Substitutions in an antibody Fv directed at SepF

Target, the cell division protein SepF from Actinomycetes: MSSPVRLPAEQEPYREPAVEPSRTADINRIIFITPKTFNEARSIGENFRDGFPVIINLSFMEHDHARRVVDFASGLIFGLNGSIEKVDNGVFLLSPHNVRVTTEDKQRIAEGFYNQS

Starting Fv, heavy and light variable domains: VH: EVQLVQSGAEVKKPGASVKVSCKASGYTFTNYIMHWVRQAPGQGLEWIGGIEPKAGATKYRQKFQGRVTMTADTSTSTVYMELSSLRSEDTAVYYCARPLGGIYSIRYQSALGVWGQGTLVTVSS VL: DVQVTQSPSSLSASVGDRVTITCRSSQSILFSNGKNYLSWYLHKPGKAPQLLIYEASTRASGVPDRFSGSGSGTDFTLTISSLQPEDFATYYCMQYLEYPWTFGQGTKVEIK

The site spans target strand residues F32, I55, N57, K86, V87, D88 and V91, with loop residues K36, S59, F60 and N89 and helix residues K106, I109 and A110. In the starting design, heavy CDR3 lies against the strands and helix and also reaches target F113 and Y114. Heavy CDR1 and CDR2 meet target F60, while the light chain contacts the region around target D88 and N89, as well as S59 and F60.

Numbering is sequential along each chain, and binder residues are marked heavy or light. The incumbent is the best design so far, initially the starting Fv. None of these antibodies has been made or assayed; all structures and binding effects are computed.

1. This design combines K to W at heavy position 59, G to M at heavy 101, Q to H at heavy 109 and Y to M at light 54. The predicted outcome is a loss of affinity. In the incumbent, heavy K59 rests on target F60, heavy Q109 makes a backbone hydrogen bond to target D88, and heavy G101 and light Y54 graze target Y114. The variant cannot be placed reliably, and no single substitution can be blamed. All four are dropped.

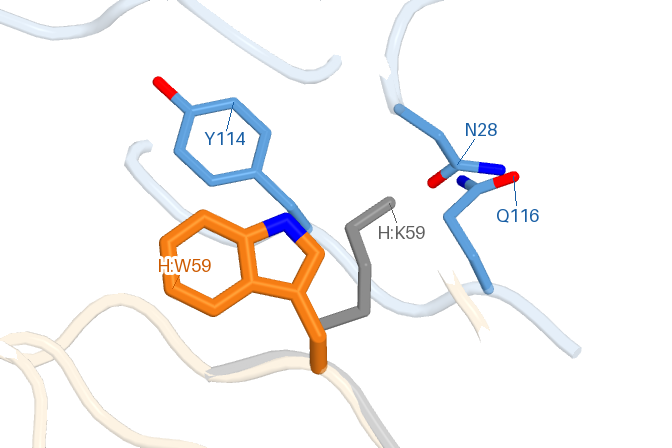
K to W at heavy 59, old binder overlaid on the new pose, with the old side chain gray, the new one orange and target N28, Y114 and Q116 blue. In every panel, a dashed line is a polar contact in that particular model; the text follows the consensus of the predictions, so the two can differ.

2. The binder bearing I to F at heavy position 106 is predicted to stick to the target less well than the incumbent. Heavy I106 sits between strands and helix, against target I55, V87, K106 and I109. With phenylalanine, the binding orientation becomes uncertain. The larger ring may fit poorly in this version of CDR3, and the starting Fv stays.

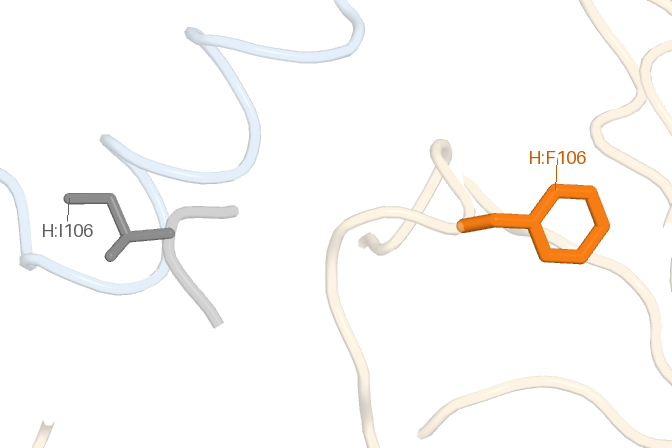
I to F at heavy 106, old binder overlaid on the new pose, with no target residues drawn.

3. With Y to R at heavy position 32, I to F at heavy 106, N to Y at light 33 and Y to N at light 99, predicted affinity sinks below the incumbent's. Heavy Y32 and light N33 only brush the target, whereas heavy I106 is well packed and light Y99 lies against target S59 and F60. No dependable pose emerges. The heavy 106 substitution is unfavorable alone on this background, so the others cannot be judged. None is kept.

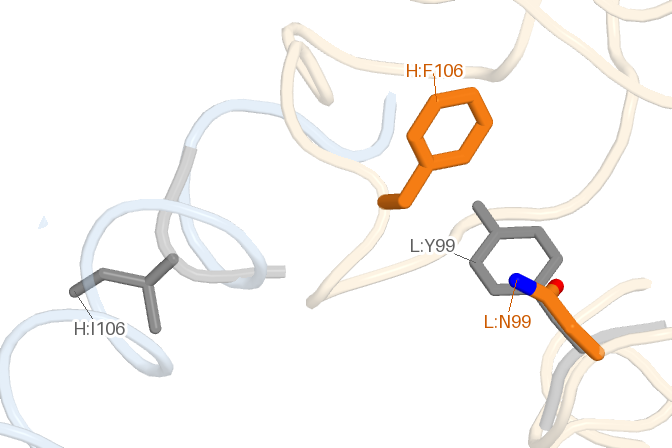
I to F at heavy 106 and Y to N at light 99, old binder overlaid on the new pose, with no target residues drawn.

4. The model says S to H at light position 61 leaves the interface about as strong as before. Neither residue at this CDR2 position keeps a lasting contact with the target, which probably explains the indifference. The incumbent stays.

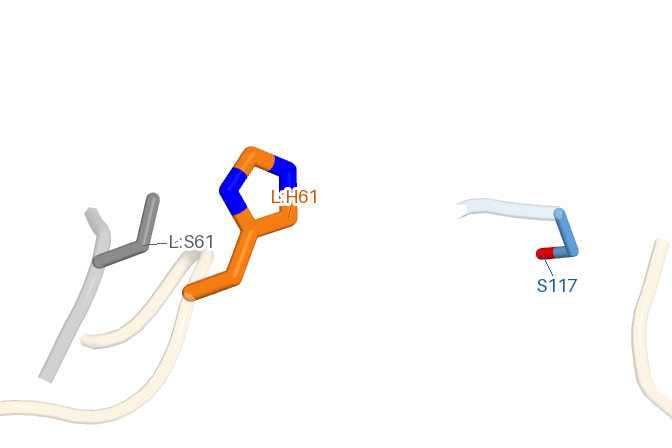
S to H at light 61, with target S117.

5. Q to L at heavy position 109 stabilizes the modelled complex. The backbone hydrogen bond to target D88 survives, another forms to target Y114, and leucine now packs against target D88 and N89. The gain plausibly comes from this closer fit where strand turns into loop. This design becomes the incumbent.

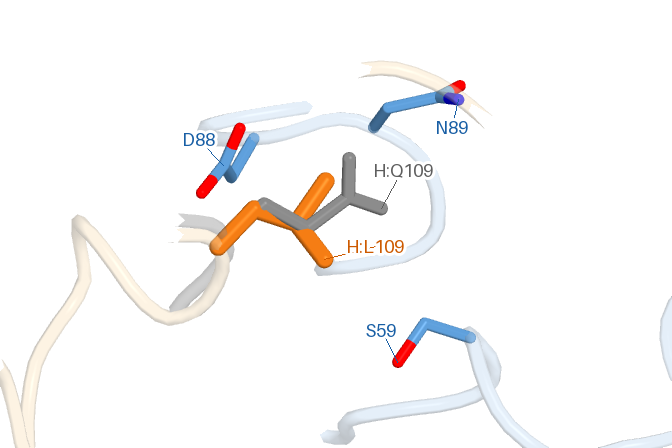
Q to L at heavy 109, with target S59, D88 and N89.

6. Four heavy substitutions come together: K to R at position 54, Y to R at 104, I to F at 106 and Y to F at 108. For predicted binding, the set is highly beneficial. Heavy 54, previously without steady contact, now brushes target F32. Heavy 104 keeps target F32, leaves F113 and hydrogen bonds to the backbone of target I27. Heavy 106 goes from touching target V87, K106 and A110 to lying among I55, V87, L93, K106 and I109. Heavy 108 loses its hydroxyl and its hydrogen bond to target N57, but packs against target I55, D88 and V91 and keeps its backbone bond to D88. Light Y54 loses its packing with target Y114.

Two phenyl rings appear to suit this largely hydrophobic patch. Since phenylalanine at heavy 106 fares poorly in design 2, its value probably depends on its neighbors, and no one substitution can take the credit. All four enter the incumbent.

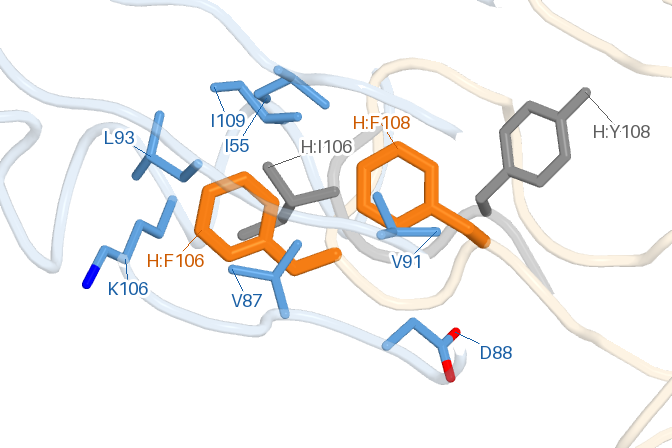
I to F at heavy 106 and Y to F at heavy 108, with target I55, V87, D88, V91, L93, K106 and I109.

7. This design carries T to S at heavy position 28, S to G at light 32, L to Q at light 97 and Y to F at light 99. The predicted outcome is a large loss of affinity. The first two positions have no persistent target contact. Light L97 packs against target N89 and makes a backbone hydrogen bond to it, and light Y99 covers target S59 and F60. These two CDR3 positions are the likelier causes, but the variant has no trustworthy pose to confirm it. The set is dropped.

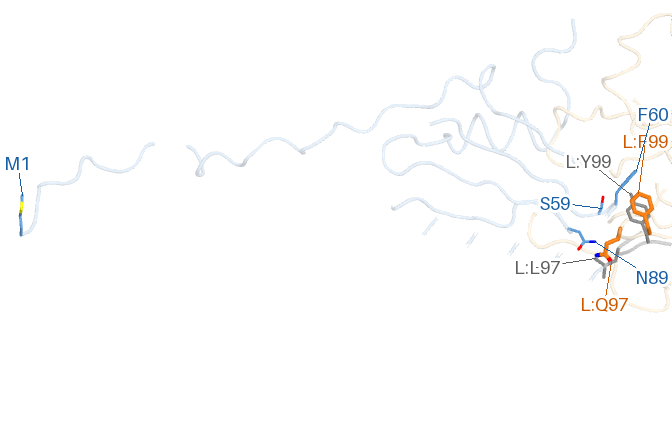
Y to F at light 99 and L to Q at light 97, with target M1, S59, F60 and N89.

8. The binder bearing K to Y at heavy position 59 is expected to hold the target far more weakly than the incumbent. The lysine lies against target F60, and with tyrosine the complex has no well-defined arrangement. Together with the tryptophan in design 1, this suggests that a slender, flexible side chain fits here better than a bulky ring. Lysine stays.

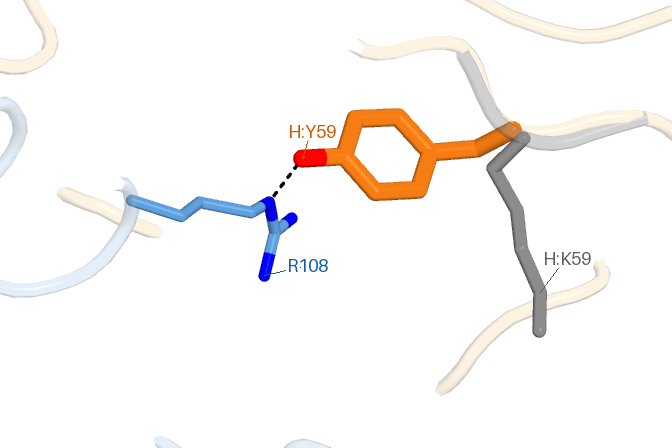
K to Y at heavy 59, old binder overlaid on the new pose, with target R108.

9. With A to D at heavy position 57, computed affinity falls far below the incumbent's. Heavy A57 touches target K36, yet aspartate yields no reliable pose despite the nearby positive charge. A carboxylate may be too large, or too costly to strip of water, in this spot near target F60. Alanine stays.

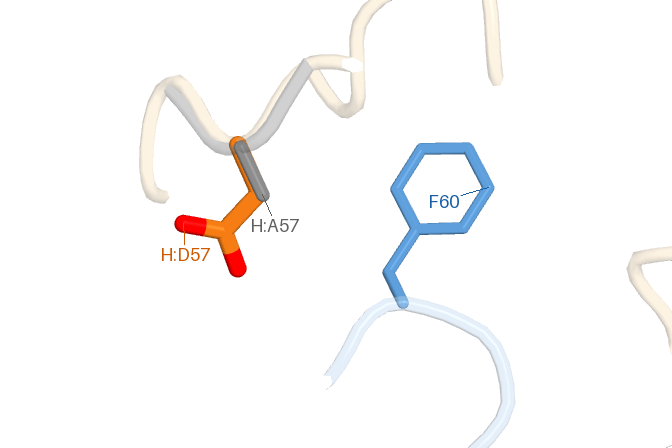
A to D at heavy 57, old binder overlaid on the new pose, with target F60.

10. The model says A to S at heavy position 55 strengthens the interface. Both residues make the same backbone hydrogen bond to target K36, so the local contact does not explain the gain. Elsewhere, heavy E52 gains a hydrogen bond to target T34, heavy A57 meets target F60, and heavy R104 settles against target I27. Serine may subtly reseat the loops. It joins the incumbent.

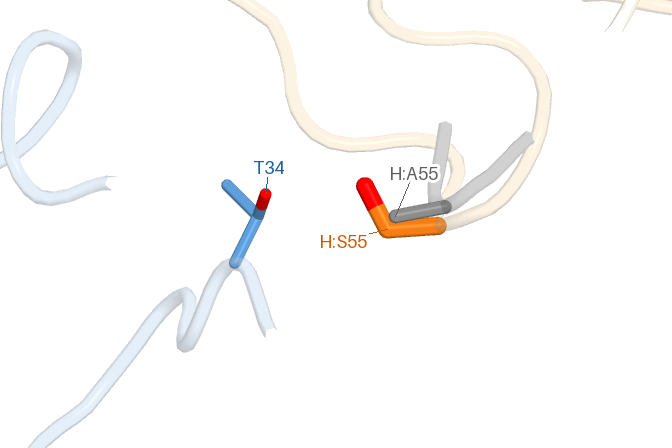
A to S at heavy 55, with target T34.

11. F to G at heavy position 106 greatly destabilizes the predicted complex. The ring fills a pocket formed by target I30, F32, I55, V87, K106 and I109, a surface that glycine merely skims. Heavy I103 also loses target F32, and heavy R104 loses target I27 and N28. The ring therefore seems both to bury hydrophobic surface and to brace CDR3. Phenylalanine stays.

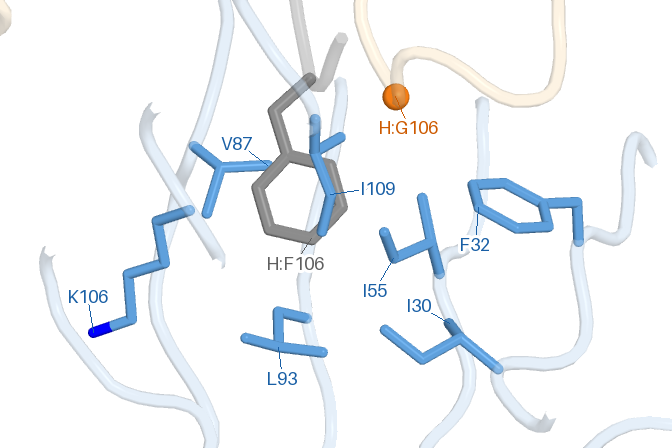
F to G at heavy 106, with target I30, F32, I55, V87, L93, K106 and I109.

12. For predicted binding, L to N at heavy position 109 is about neutral. Asparagine keeps the backbone hydrogen bond and packing with target D88, and trades packing against target N89 for a hydrogen bond to its backbone. The two side chains are similar in length, so shape may matter more here than hydrophobicity. The incumbent keeps leucine.

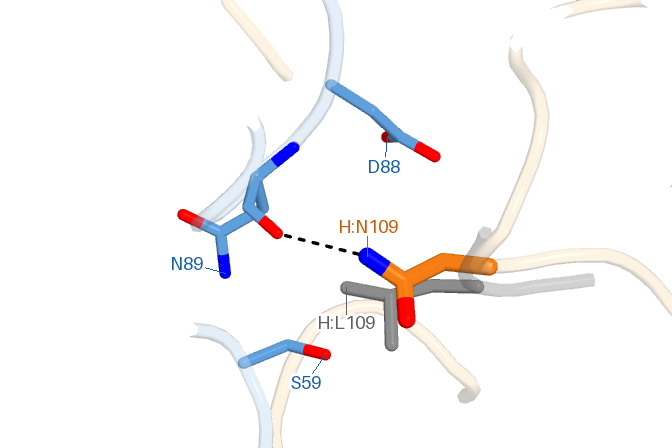
L to N at heavy 109, with target S59, D88 and N89.

13. The substitution is Y to A at light position 99. The predicted outcome is a large loss of affinity. Tyrosine lies across target S59 and F60, and the alanine variant cannot be positioned with confidence. A methyl group presumably cannot replace that broad contact, and tyrosine is retained.

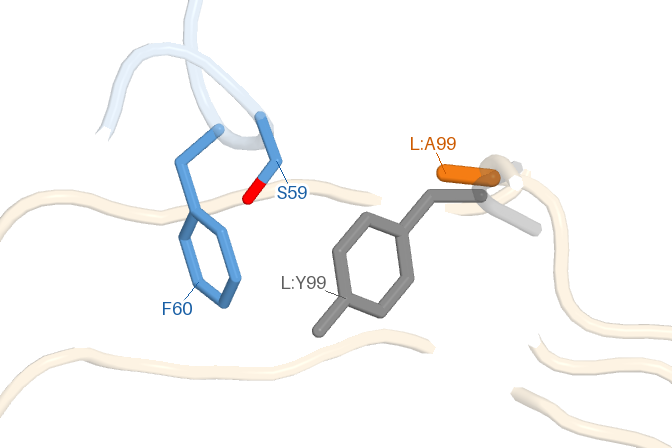
Y to A at light 99, with target S59 and F60.

14. The binder bearing T to I at heavy position 58 is predicted to stick about as well as the incumbent. Either residue only grazes target F60, so the extra hydrophobic surface apparently finds little to cover. Threonine stays.

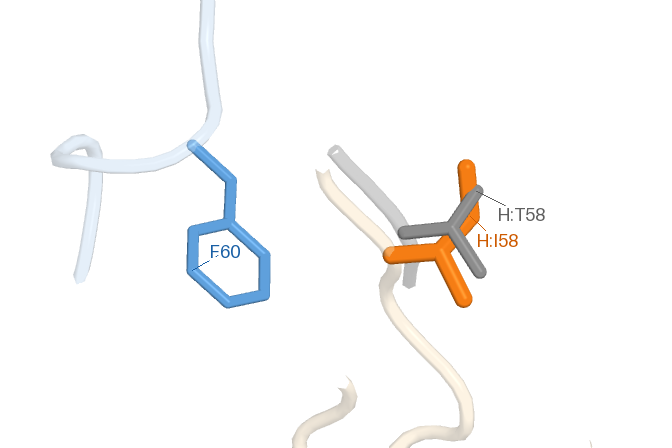
T to I at heavy 58, with target F60.

15. With L to R at heavy position 109, modelled affinity sinks far below the incumbent's. Arginine packs against target N89 and bonds to its backbone, but loses both the backbone hydrogen bond and the packing with target D88. Heavy A57 also parts from target F60, and heavy R104 from target I27 and N28. The long side chain seems to displace the binder instead of pairing with the aspartate. Leucine stays.

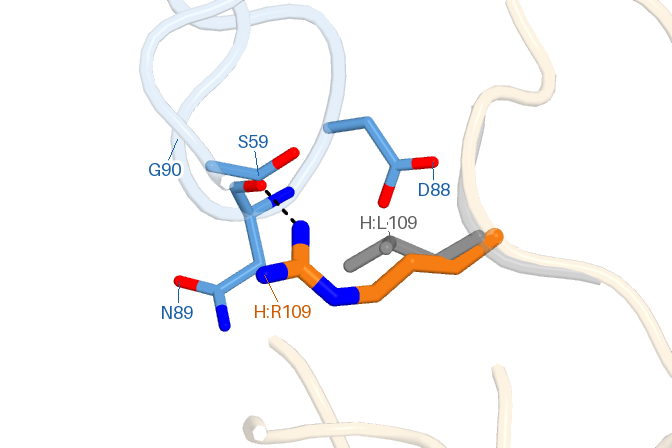
L to R at heavy 109, with target S59, D88, N89 and G90.

The best overall is design 10, predicted to bind far better than the start. Its substitutions are all on the heavy chain: K to R at 54, A to S at 55, Y to R at 104, I to F at 106, Y to F at 108 and Q to L at 109.

Final Fv: VH: EVQLVQSGAEVKKPGASVKVSCKASGYTFTNYIMHWVRQAPGQGLEWIGGIEPRSGATKYRQKFQGRVTMTADTSTSTVYMELSSLRSEDTAVYYCARPLGGIRSFRFLSALGVWGQGTLVTVSS VL: DVQVTQSPSSLSASVGDRVTITCRSSQSILFSNGKNYLSWYLHKPGKAPQLLIYEASTRASGVPDRFSGSGSGTDFTLTISSLQPEDFATYYCMQYLEYPWTFGQGTKVEIK

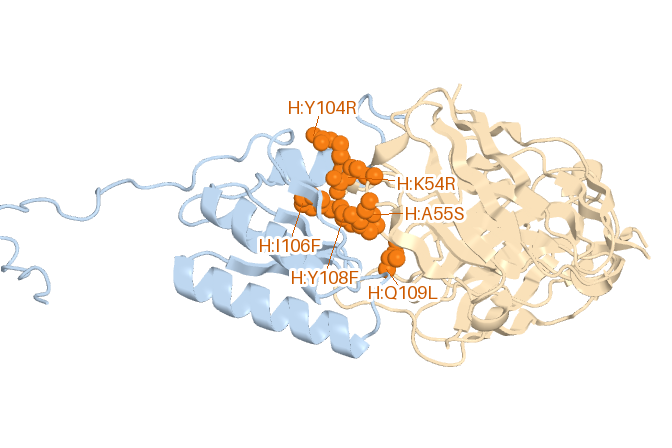
The whole final complex, target pale blue and binder pale orange, with side chains that differ from the start as orange spheres.

The predictions favor a hydrophobic heavy CDR3 core against target F32, I55, V87 and V91. Phenylalanines at heavy 106 and 108 supply it, as part of a set with arginines at heavy 54 and 104. Target D88 is held by backbone hydrogen bonds from heavy 108 and 109 and a hydrogen bond from light Y37, and heavy 109 does best with a compact side chain such as leucine or asparagine. Around target K36 and F60, the preference is for serine at heavy 55, alanine at heavy 57, lysine at heavy 59 and tyrosine at light 99.

The predictions disfavor glycine at heavy 106, or phenylalanine placed there alone in the starting loop, as well as arginine at heavy 109, aspartate at heavy 57, a bulky ring at heavy 59 and truncation of light 99. The substitutions tried at heavy 58 and light 61 make little predicted difference.